User: A cysteine in a helix marks the site of interest on my target, a DUF6036 domain-containing protein from Microbacteriaceae.

The target sequence: MTRFDRDGLEQGLRQLIPKLRTRGGRSGLRIVGGAALALRYFDRESTVDIDAHPIGDAKQVLAAGRAVSLENGWPDDWLNDLAAGFIPEYGATRVEWETIYDDGEVVIQVASAEAMLVMKLRANRPGRDDTDIAKLMALCGIASVSEAEELYESYYAGEVLPDRAIRMVTHILAVGIPAVPPRPPAADLG

The starting nanobody: QVQLVESGGGLVQAGGSLRLSCAASGFNFSISIMAWFRRAPGKEREFVAYISIFGSITEYTDSVKGRFTISRDHAKNTVSLQMNSLRPEDTAVYYCAKLAYAGDDDPAYWGQGTRVTVSA

The two are predicted to dock like this:
């Protein structure tokens, strides 16, 4: 088993949260990628993992993720931080994080729709990212290549929107941006 | 800290016009979807209009289409609602809001509101 639907993501996070509690610090996750989309922004076939930037002690957070994986027979990297290099850090626009769980000790956040869009545009993997990008363009109200370029460059200083992403955005615009997708229910994480 | 300050409300007769304004600070206005909501006496808050990040898309609730116009001014960090052909049913407290995405009906950040009263 290598894919998780929304219910499986919620189950994993509910198991993770008690393992993240610490004596005096905040612990948690800043989630990106397909898991963030499924949890906050729109219904989709779920992803193979939770890509996240740990909050607090990264080694302890990732160890808690491996413990959840072991308990459920999931892949060791079900919770991983492999997407960390995709998160823009130095642009004029800072990533905003939407909180989906906060009990005072553990916080779970997802990247804003705008940040998700520019991260997807940068990755722009054929076959799957085009559907997510189209829905994110609807959610963000992006109606032209020029608007996509301006948003991208505000997060990724010194970069331009890659040619492959321009072609994908152009194609989405020619087909028609989809209707704003329905919001999924708030995640039930505890 | 996010701040949204509405102004321009008041008492107006049916058929009249008002222009509401919202001054925004404490966040990156230039990449934010902005909206107006309203709460009529005894009712729940309802969506009125939103404007996309760059202003190229606007959406309105059906009851105000053709009468209300949302706009934004990037240089002044303001969003405005021009309300024409006002009806008594438009009587409400009007709130400026920052949306997390298009269609967000429970935004985390609101202003204090400005009261609009439309007399028959």
């Amino acid at each position: 088993m290598t894919r998780f639907d929304r219910d499986g993501l919620e189950q994993g996070l509910r198991q993770l949260i008690p393992k993240l509690r610490t004596r005096g610090g905040r612990s948690g996750l800043r989630i990106v990628g397909g898991a963030a989309l499924a949890l906050r922004y729109f219904d989709r076939e779920s992803t193979v993992d939770i890509d996240a930037h740990p909050i607090g002690d990264a080694k302890q957070v990732l160890a808690a993720g491996r413990a959840v994986s072991l308990e459920n027979g999931w892949p060791d990297d079900w919770l991983n931080d492999l997407a960390a290099g995709f998160i823009p850090e130095y642009g004029a626009t800072r990533v905003e994080w939407e909180t989906i769980y906060d009990d005072g000790e553990v916080v779970i956040q997802v990247a804003s729709a705008e940040a998700m869009l520019v991260m997807k545009l940068r990755a722009n993997r054929p076959g799957r990212d085009d559907t997510d990008i189209a829905k994110l363009m609807a959610l963000c109200g992006i109606a032209s290549v020029s608007e996509a370029e301006e948003l991208y460059e505000s997060y990724y200083a010194g970069e331009v929107l890659p040619d492959r992403a321009i072609r994908m955005v152009t194609h989405i615009l020619a087909v028609g941006i989809p209707a704003v997708p329905p919001r999924p229910p708030a995640a039930d994480l505890g | 800290q996010v701040q949204l300050v509405e102004s321009g409300g008041g008492l107006v007769q049916a058929g009249g016009s008002l222009r509401l304004s919202c001054a925004a600070s404490g966040f990156n206005f230039s990449i934010s979807i902005m909206a107006w909501f309203r709460r009529a006496p005894g009712k729940e808050r309802e969506f009125v209009a939103y404007i996309s990040i760059f202003g190229s898309i606007t959406e309105y609730t059906d009851s105000v289409k053709g009468r209300f116009t949302i706009s934004r001014d990037h240089a002044k960090n303001t969003v405005s609602l021009q309300m024409n052909s006002l009806r008594p049913e438009d009587t409400a407290v009007y709130y400026c809001a920052k949306l997390a995405y298009a269609g967000d009906d429970d935004p985390a950040y609101w202003g204090q509101g400005t009261r609009v009263t439309v007399s028959a």

What can you tell me about its mutants?

Model: Every structure and outcome here is computed, not measured. I compare each mutant with the best design so far, numbering residues sequentially along each chain rather than by an antibody scheme.

User: Does F54H in CDR2, together with A102W in CDR3, help or hurt?

Model: It hurts, by prediction. One ring becomes more polar and a methyl side chain grows into a bulky one. Neither this mutant nor the start docks convincingly, so contacts cannot explain the loss, and neither mutation can be singled out.

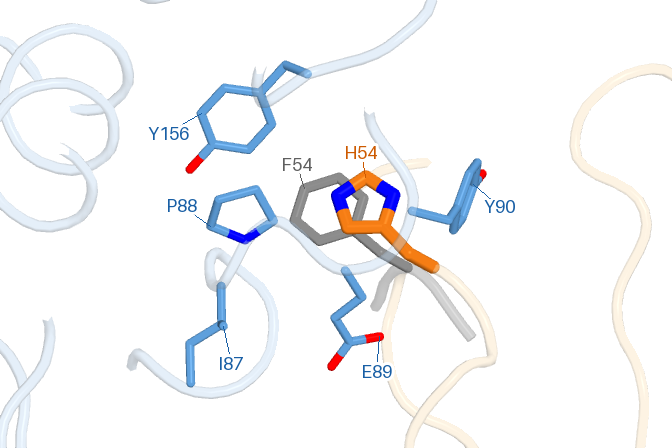
F54H near target I87, P88, E89, Y90 and Y156, with the old binder laid onto the new pose, the old side chain gray, the new one orange and target residues blue. These views use one predicted model apiece and draw its polar contacts as dashes; the text goes by what most predictions agree on, which may be fewer bonds.

User: Would you expect Y101E to loosen the binder's hold?

Model: Yes, the predicted hold loosens. This CDR3 position trades an aromatic ring for a negative charge. Without a reliable pose for either design, I can only infer that the ring is useful. The start stays in place.

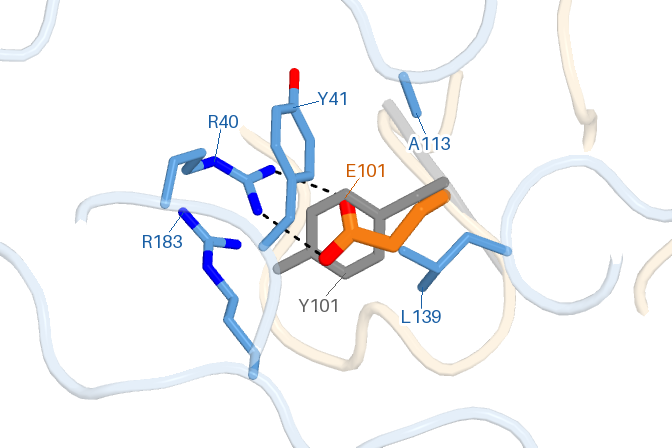
Y101E with target R40, Y41, L139 and R183.

User: Is the mutant with S30H and A108L an upgrade or a downgrade?

Model: A predicted upgrade, and both mutations carry forward. The binder now settles into a defined pose. In CDR1, H30 lies against target T93 and hydrogen-bonds to it, while L108 in CDR3 rests against target E98. Both larger side chains plausibly add reach, but they arrive together, so the credit cannot be divided.

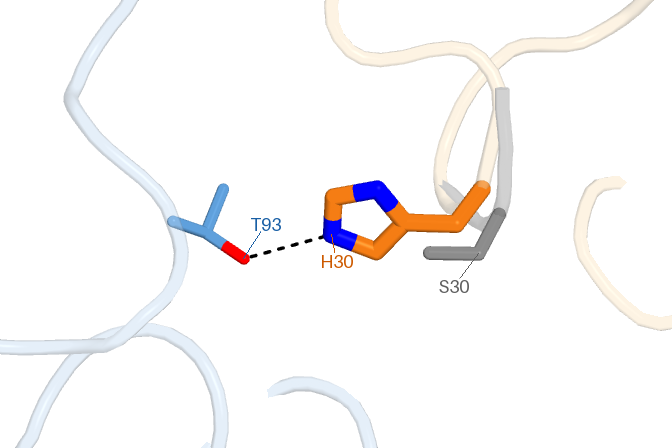
S30H beside target T93.

User: Before I put I57T on the order sheet, does it hurt binding?

Model: Yes, predicted binding suffers badly. In CDR2, I57 covers G141 and A143 of a target loop, whereas the mutant has no dependable placement. Those small target residues probably let a nonpolar side chain come close, and threonine is shorter and more polar.

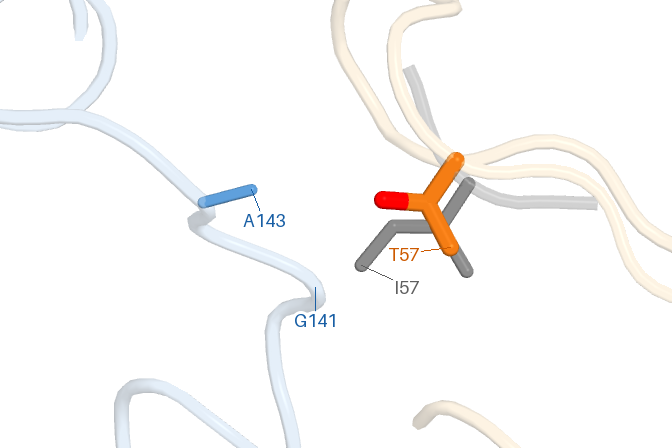
I57T with target G141 and A143.

User: Does A100N make the binder less effective?

Model: Yes, it is expected to bind less effectively. A100 in CDR3 only grazes target R40, E98, A113 and E114, and with asparagine the pose becomes uncertain. Despite the charged neighbours, there may be too little room for an amide.

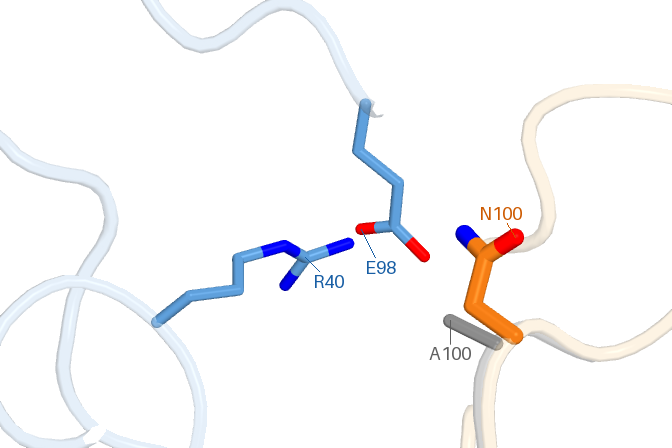
A100N near target R40 and E98.

User: Does Y101Q weaken or strengthen the association?

Model: It greatly weakens the modelled association. The binder's Y101 nestles against target Y41, L139 and R183, and the mutant loses its defined pose. A broad ring can meet aromatic, aliphatic and arginine side chains alike, which flexible glutamine probably cannot match.

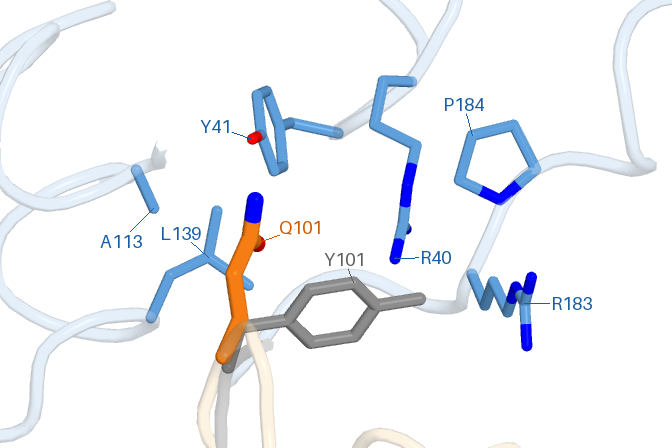
Y101Q laid onto the earlier design's pose, with target R40, Y41, L139 and R183.

User: Does I33E help or hurt?

Model: It hurts a great deal in the prediction. I33 in CDR1 sits against the target's cysteine, C140, and no trustworthy pose remains with glutamate. Cysteine is fairly hydrophobic, so a carboxylate here would likely shed water with little in return.

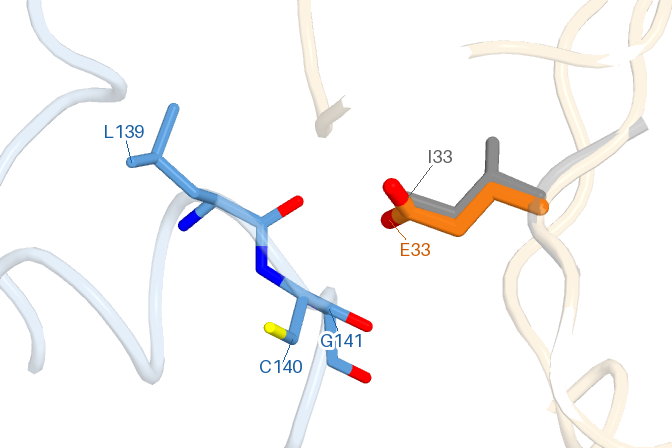
I33E laid onto the earlier design's pose, with target L139, C140 and G141.

User: Would you expect A100D plus Y101I to loosen the hold?

Model: Yes, the computed hold loosens sharply, and the placement becomes unclear. Aspartate puts a negative charge where alanine skims target E98 and E114, while isoleucine removes the ring that meets target Y41, L139 and R183. Either change, or both, could be responsible.

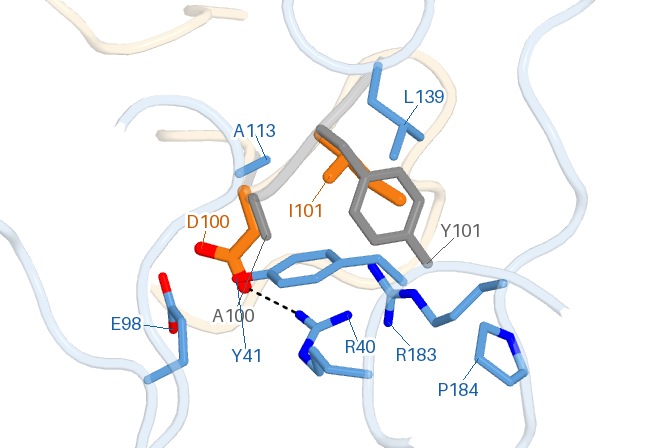
Y101I and A100D with target R40, Y41, E98, L139 and R183.

User: For binding, is I53V an upgrade or a downgrade?

Model: A large predicted downgrade. I53 in CDR2 presses against target E114 and C140, and the valine mutant cannot be placed reliably. Valine is just one carbon smaller, which suggests that reach matters here as well as hydrophobicity.

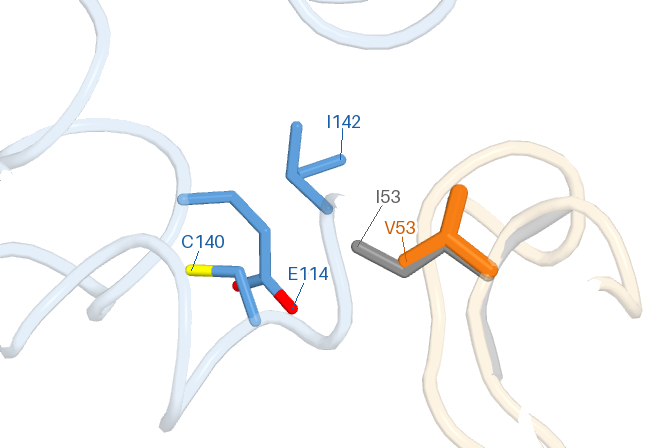
I53V with target E114, C140 and I142.

User: Before I order I57V, tell me: does binding suffer?

Model: Yes, severely, according to the prediction. Isoleucine's fit over target G141 and A143 again gives way to an unsettled pose. Since valine is nonpolar and about threonine's size, lost length explains both mutants better than polarity alone.

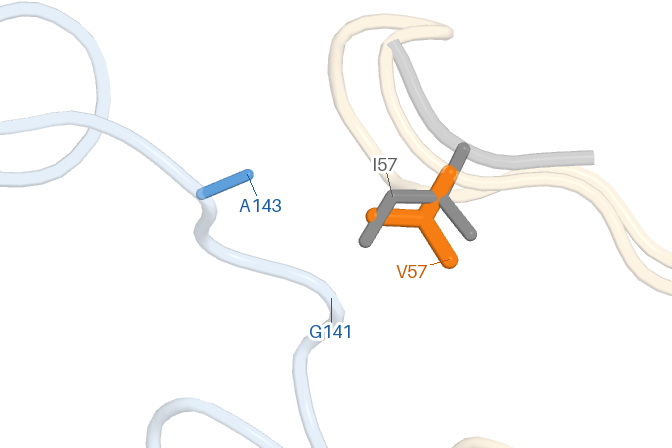
I57V beside target G141 and A143.

User: Does H30W render the binder less effective?

Model: Yes, far less effective as modelled. Histidine offers target T93 both a hydrogen bond and a compact ring, whereas tryptophan leaves the docking unresolved. Its larger ring may not fit, or may put its nitrogen out of position.

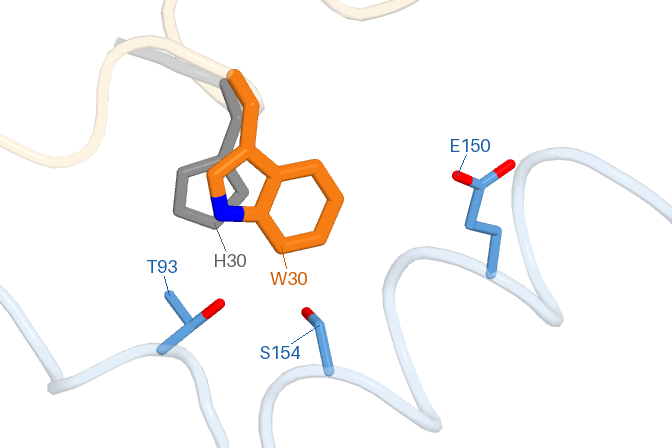
H30W with target T93, E150 and S154.

User: Do F27L and F54N together weaken or strengthen the association?

Model: They are predicted to weaken it greatly, leaving no credible pose. F27 in CDR1 only brushes target E96, but F54 lies across target I142, E147, E150 and L151. Losing that broad contact is the likelier cause, though this pair cannot establish it.

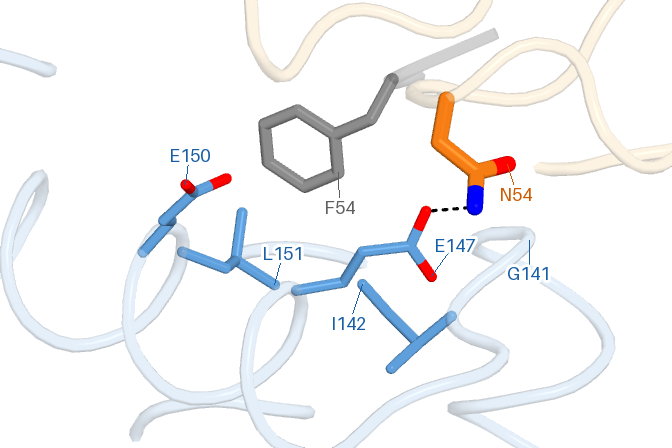
F54N with target I142, E147, E150 and L151.

User: Does I31K help or hurt?

Model: It hurts predicted binding badly. I31 in CDR1 contacts target T93, E114 and L151, and the lysine mutant finds no clear placement. Pairing with E114 might look attractive, but a long, charged side chain probably fits poorly beside L151.

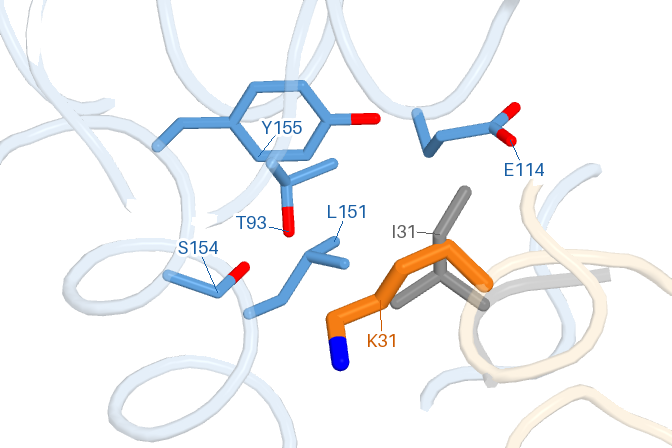
I31K with target T93, E114, L151 and Y155.

User: Would you expect I31V to loosen the hold?

Model: No, the predicted hold tightens, and this mutant becomes the best design so far. V31 keeps target E114 and L151 and exchanges T93 for Y155. A compact, branched, nonpolar side chain seems to seat better against these helical residues than isoleucine or lysine.

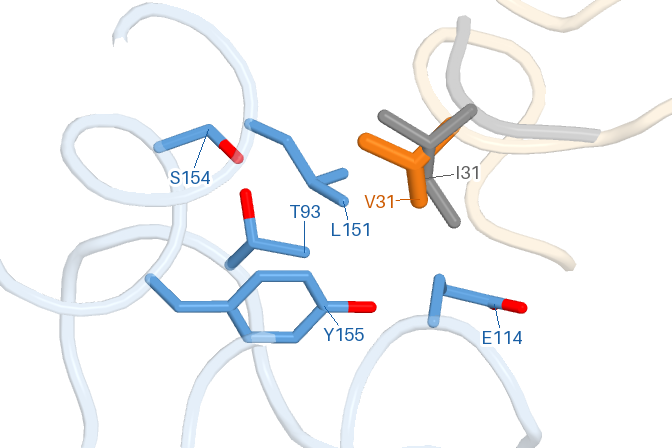
I31V with target T93, E114, L151 and Y155.

User: Is D106Q an upgrade or a downgrade?

Model: An upgrade in computed binding, and it carries forward. D106 in CDR3 forms a salt bridge with target R183, while Q106 simply lies against that arginine. Exposed salt bridges often yield little once the cost of shedding water is paid, so a longer, neutral side chain may be the better partner.

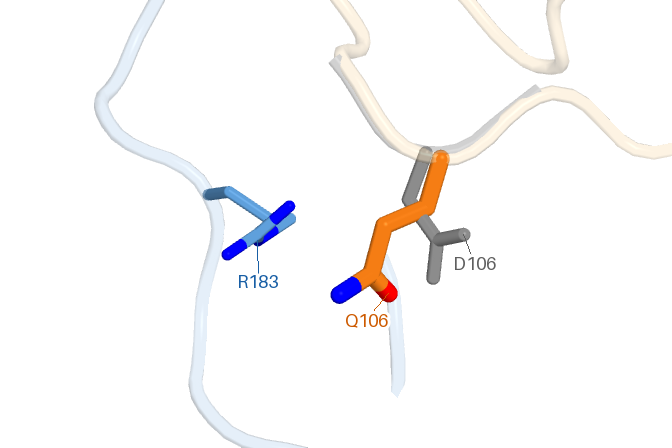
D106Q beside target R183.

User: Before F54W goes on the order sheet, does it hurt binding?

Model: Yes, the expected loss is large. Phenylalanine fits among target I142, E147, E150 and L151, but with tryptophan the pose is in doubt. Being aromatic is apparently not enough, and the space may be too tight for a double ring.

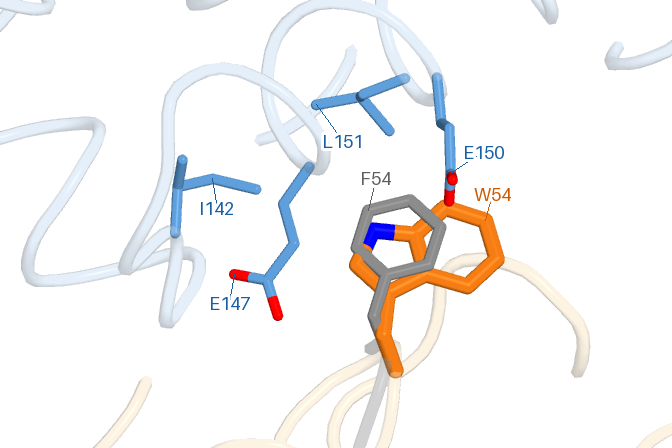
F54W with target I142, E147, E150 and L151.

User: Does S52N make the binder less effective?

Model: Yes, it is predicted to bind less well. S52 in CDR2 hardly reaches target G141, whereas N52 rests against it and hydrogen-bonds to its backbone. The binder's Y101 also gains a hydrogen bond to target R183. These added contacts do not explain the loss.

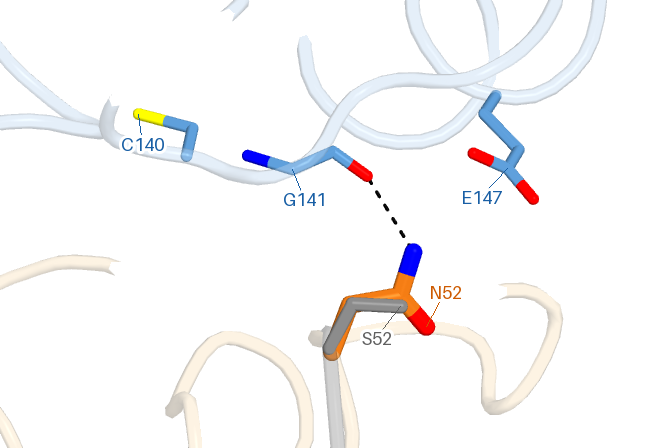
S52N with target C140, G141 and E147.

User: Does L108S weaken or strengthen the association?

Model: It weakens the predicted association. In the best design so far, L108 makes only glancing contact with target E98. Serine keeps no lasting contact, although the binder's A102 now leans on target L139. Leucine may help support the shape of CDR3, but the contacts leave the cause open.

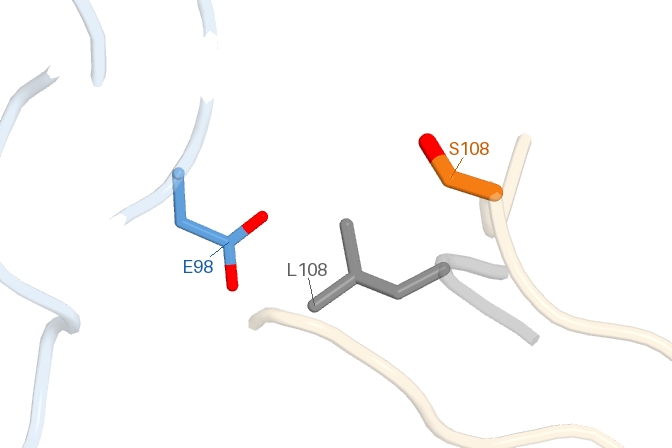
L108S near target E98.

User: Which design comes out best overall?

Model: The one carrying S30H, I31V, D106Q and A108L. It is predicted to bind far better than the start, with a confidently modelled interface.

Its sequence: QVQLVESGGGLVQAGGSLRLSCAASGFNFHVSIMAWFRRAPGKEREFVAYISIFGSITEYTDSVKGRFTISRDHAKNTVSLQMNSLRPEDTAVYYCAKLAYAGDDQPLYWGQGTRVTVSA

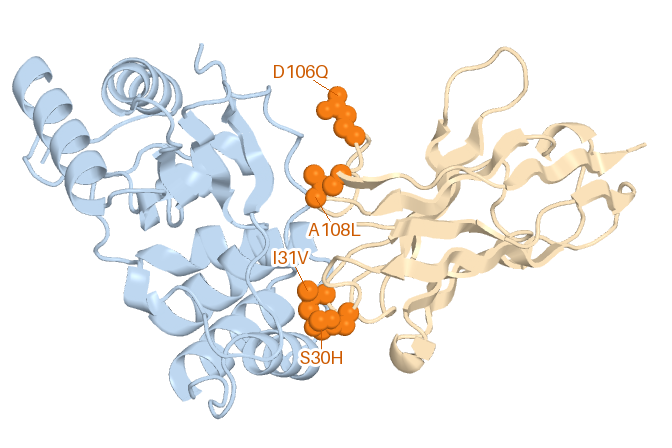
The whole final complex, with the target pale blue, the binder pale orange and the side chains that differ from the start as orange spheres.

User: What does this target want from a binder?

Model: The predictions favor closely sized nonpolar side chains around target C140 and the loop and helix that follow it. On the binder, that means I33 and I53 against C140, I57 over G141 and A143, F54 across I142, E147, E150 and L151, and the smaller V31 against E114, L151 and Y155.

In CDR3 they favor the Y101 ring against target L139 and R183, neutral Q106 beside R183, a small A100 and leucine over serine at 108. In CDR1 they favor H30, hydrogen-bonded to target T93.

Other modelled contacts, not probed on their own, complete the interface. The binder's N28 hydrogen-bonds to target E96 and the R94 backbone, S56 hydrogen-bonds to target E147, K98 forms a salt bridge with target E96, and A102 pairs backbone to backbone with target L139.

The predictions argue against shortening the binder's I53 or I57, putting charge at 31 or 33, removing the ring at 101, using tryptophan at 30 or 54, or enlarging S52 or A100 to asparagine. On this surface, they favor a close fit of size and shape over an extra hydrogen bond or salt bridge.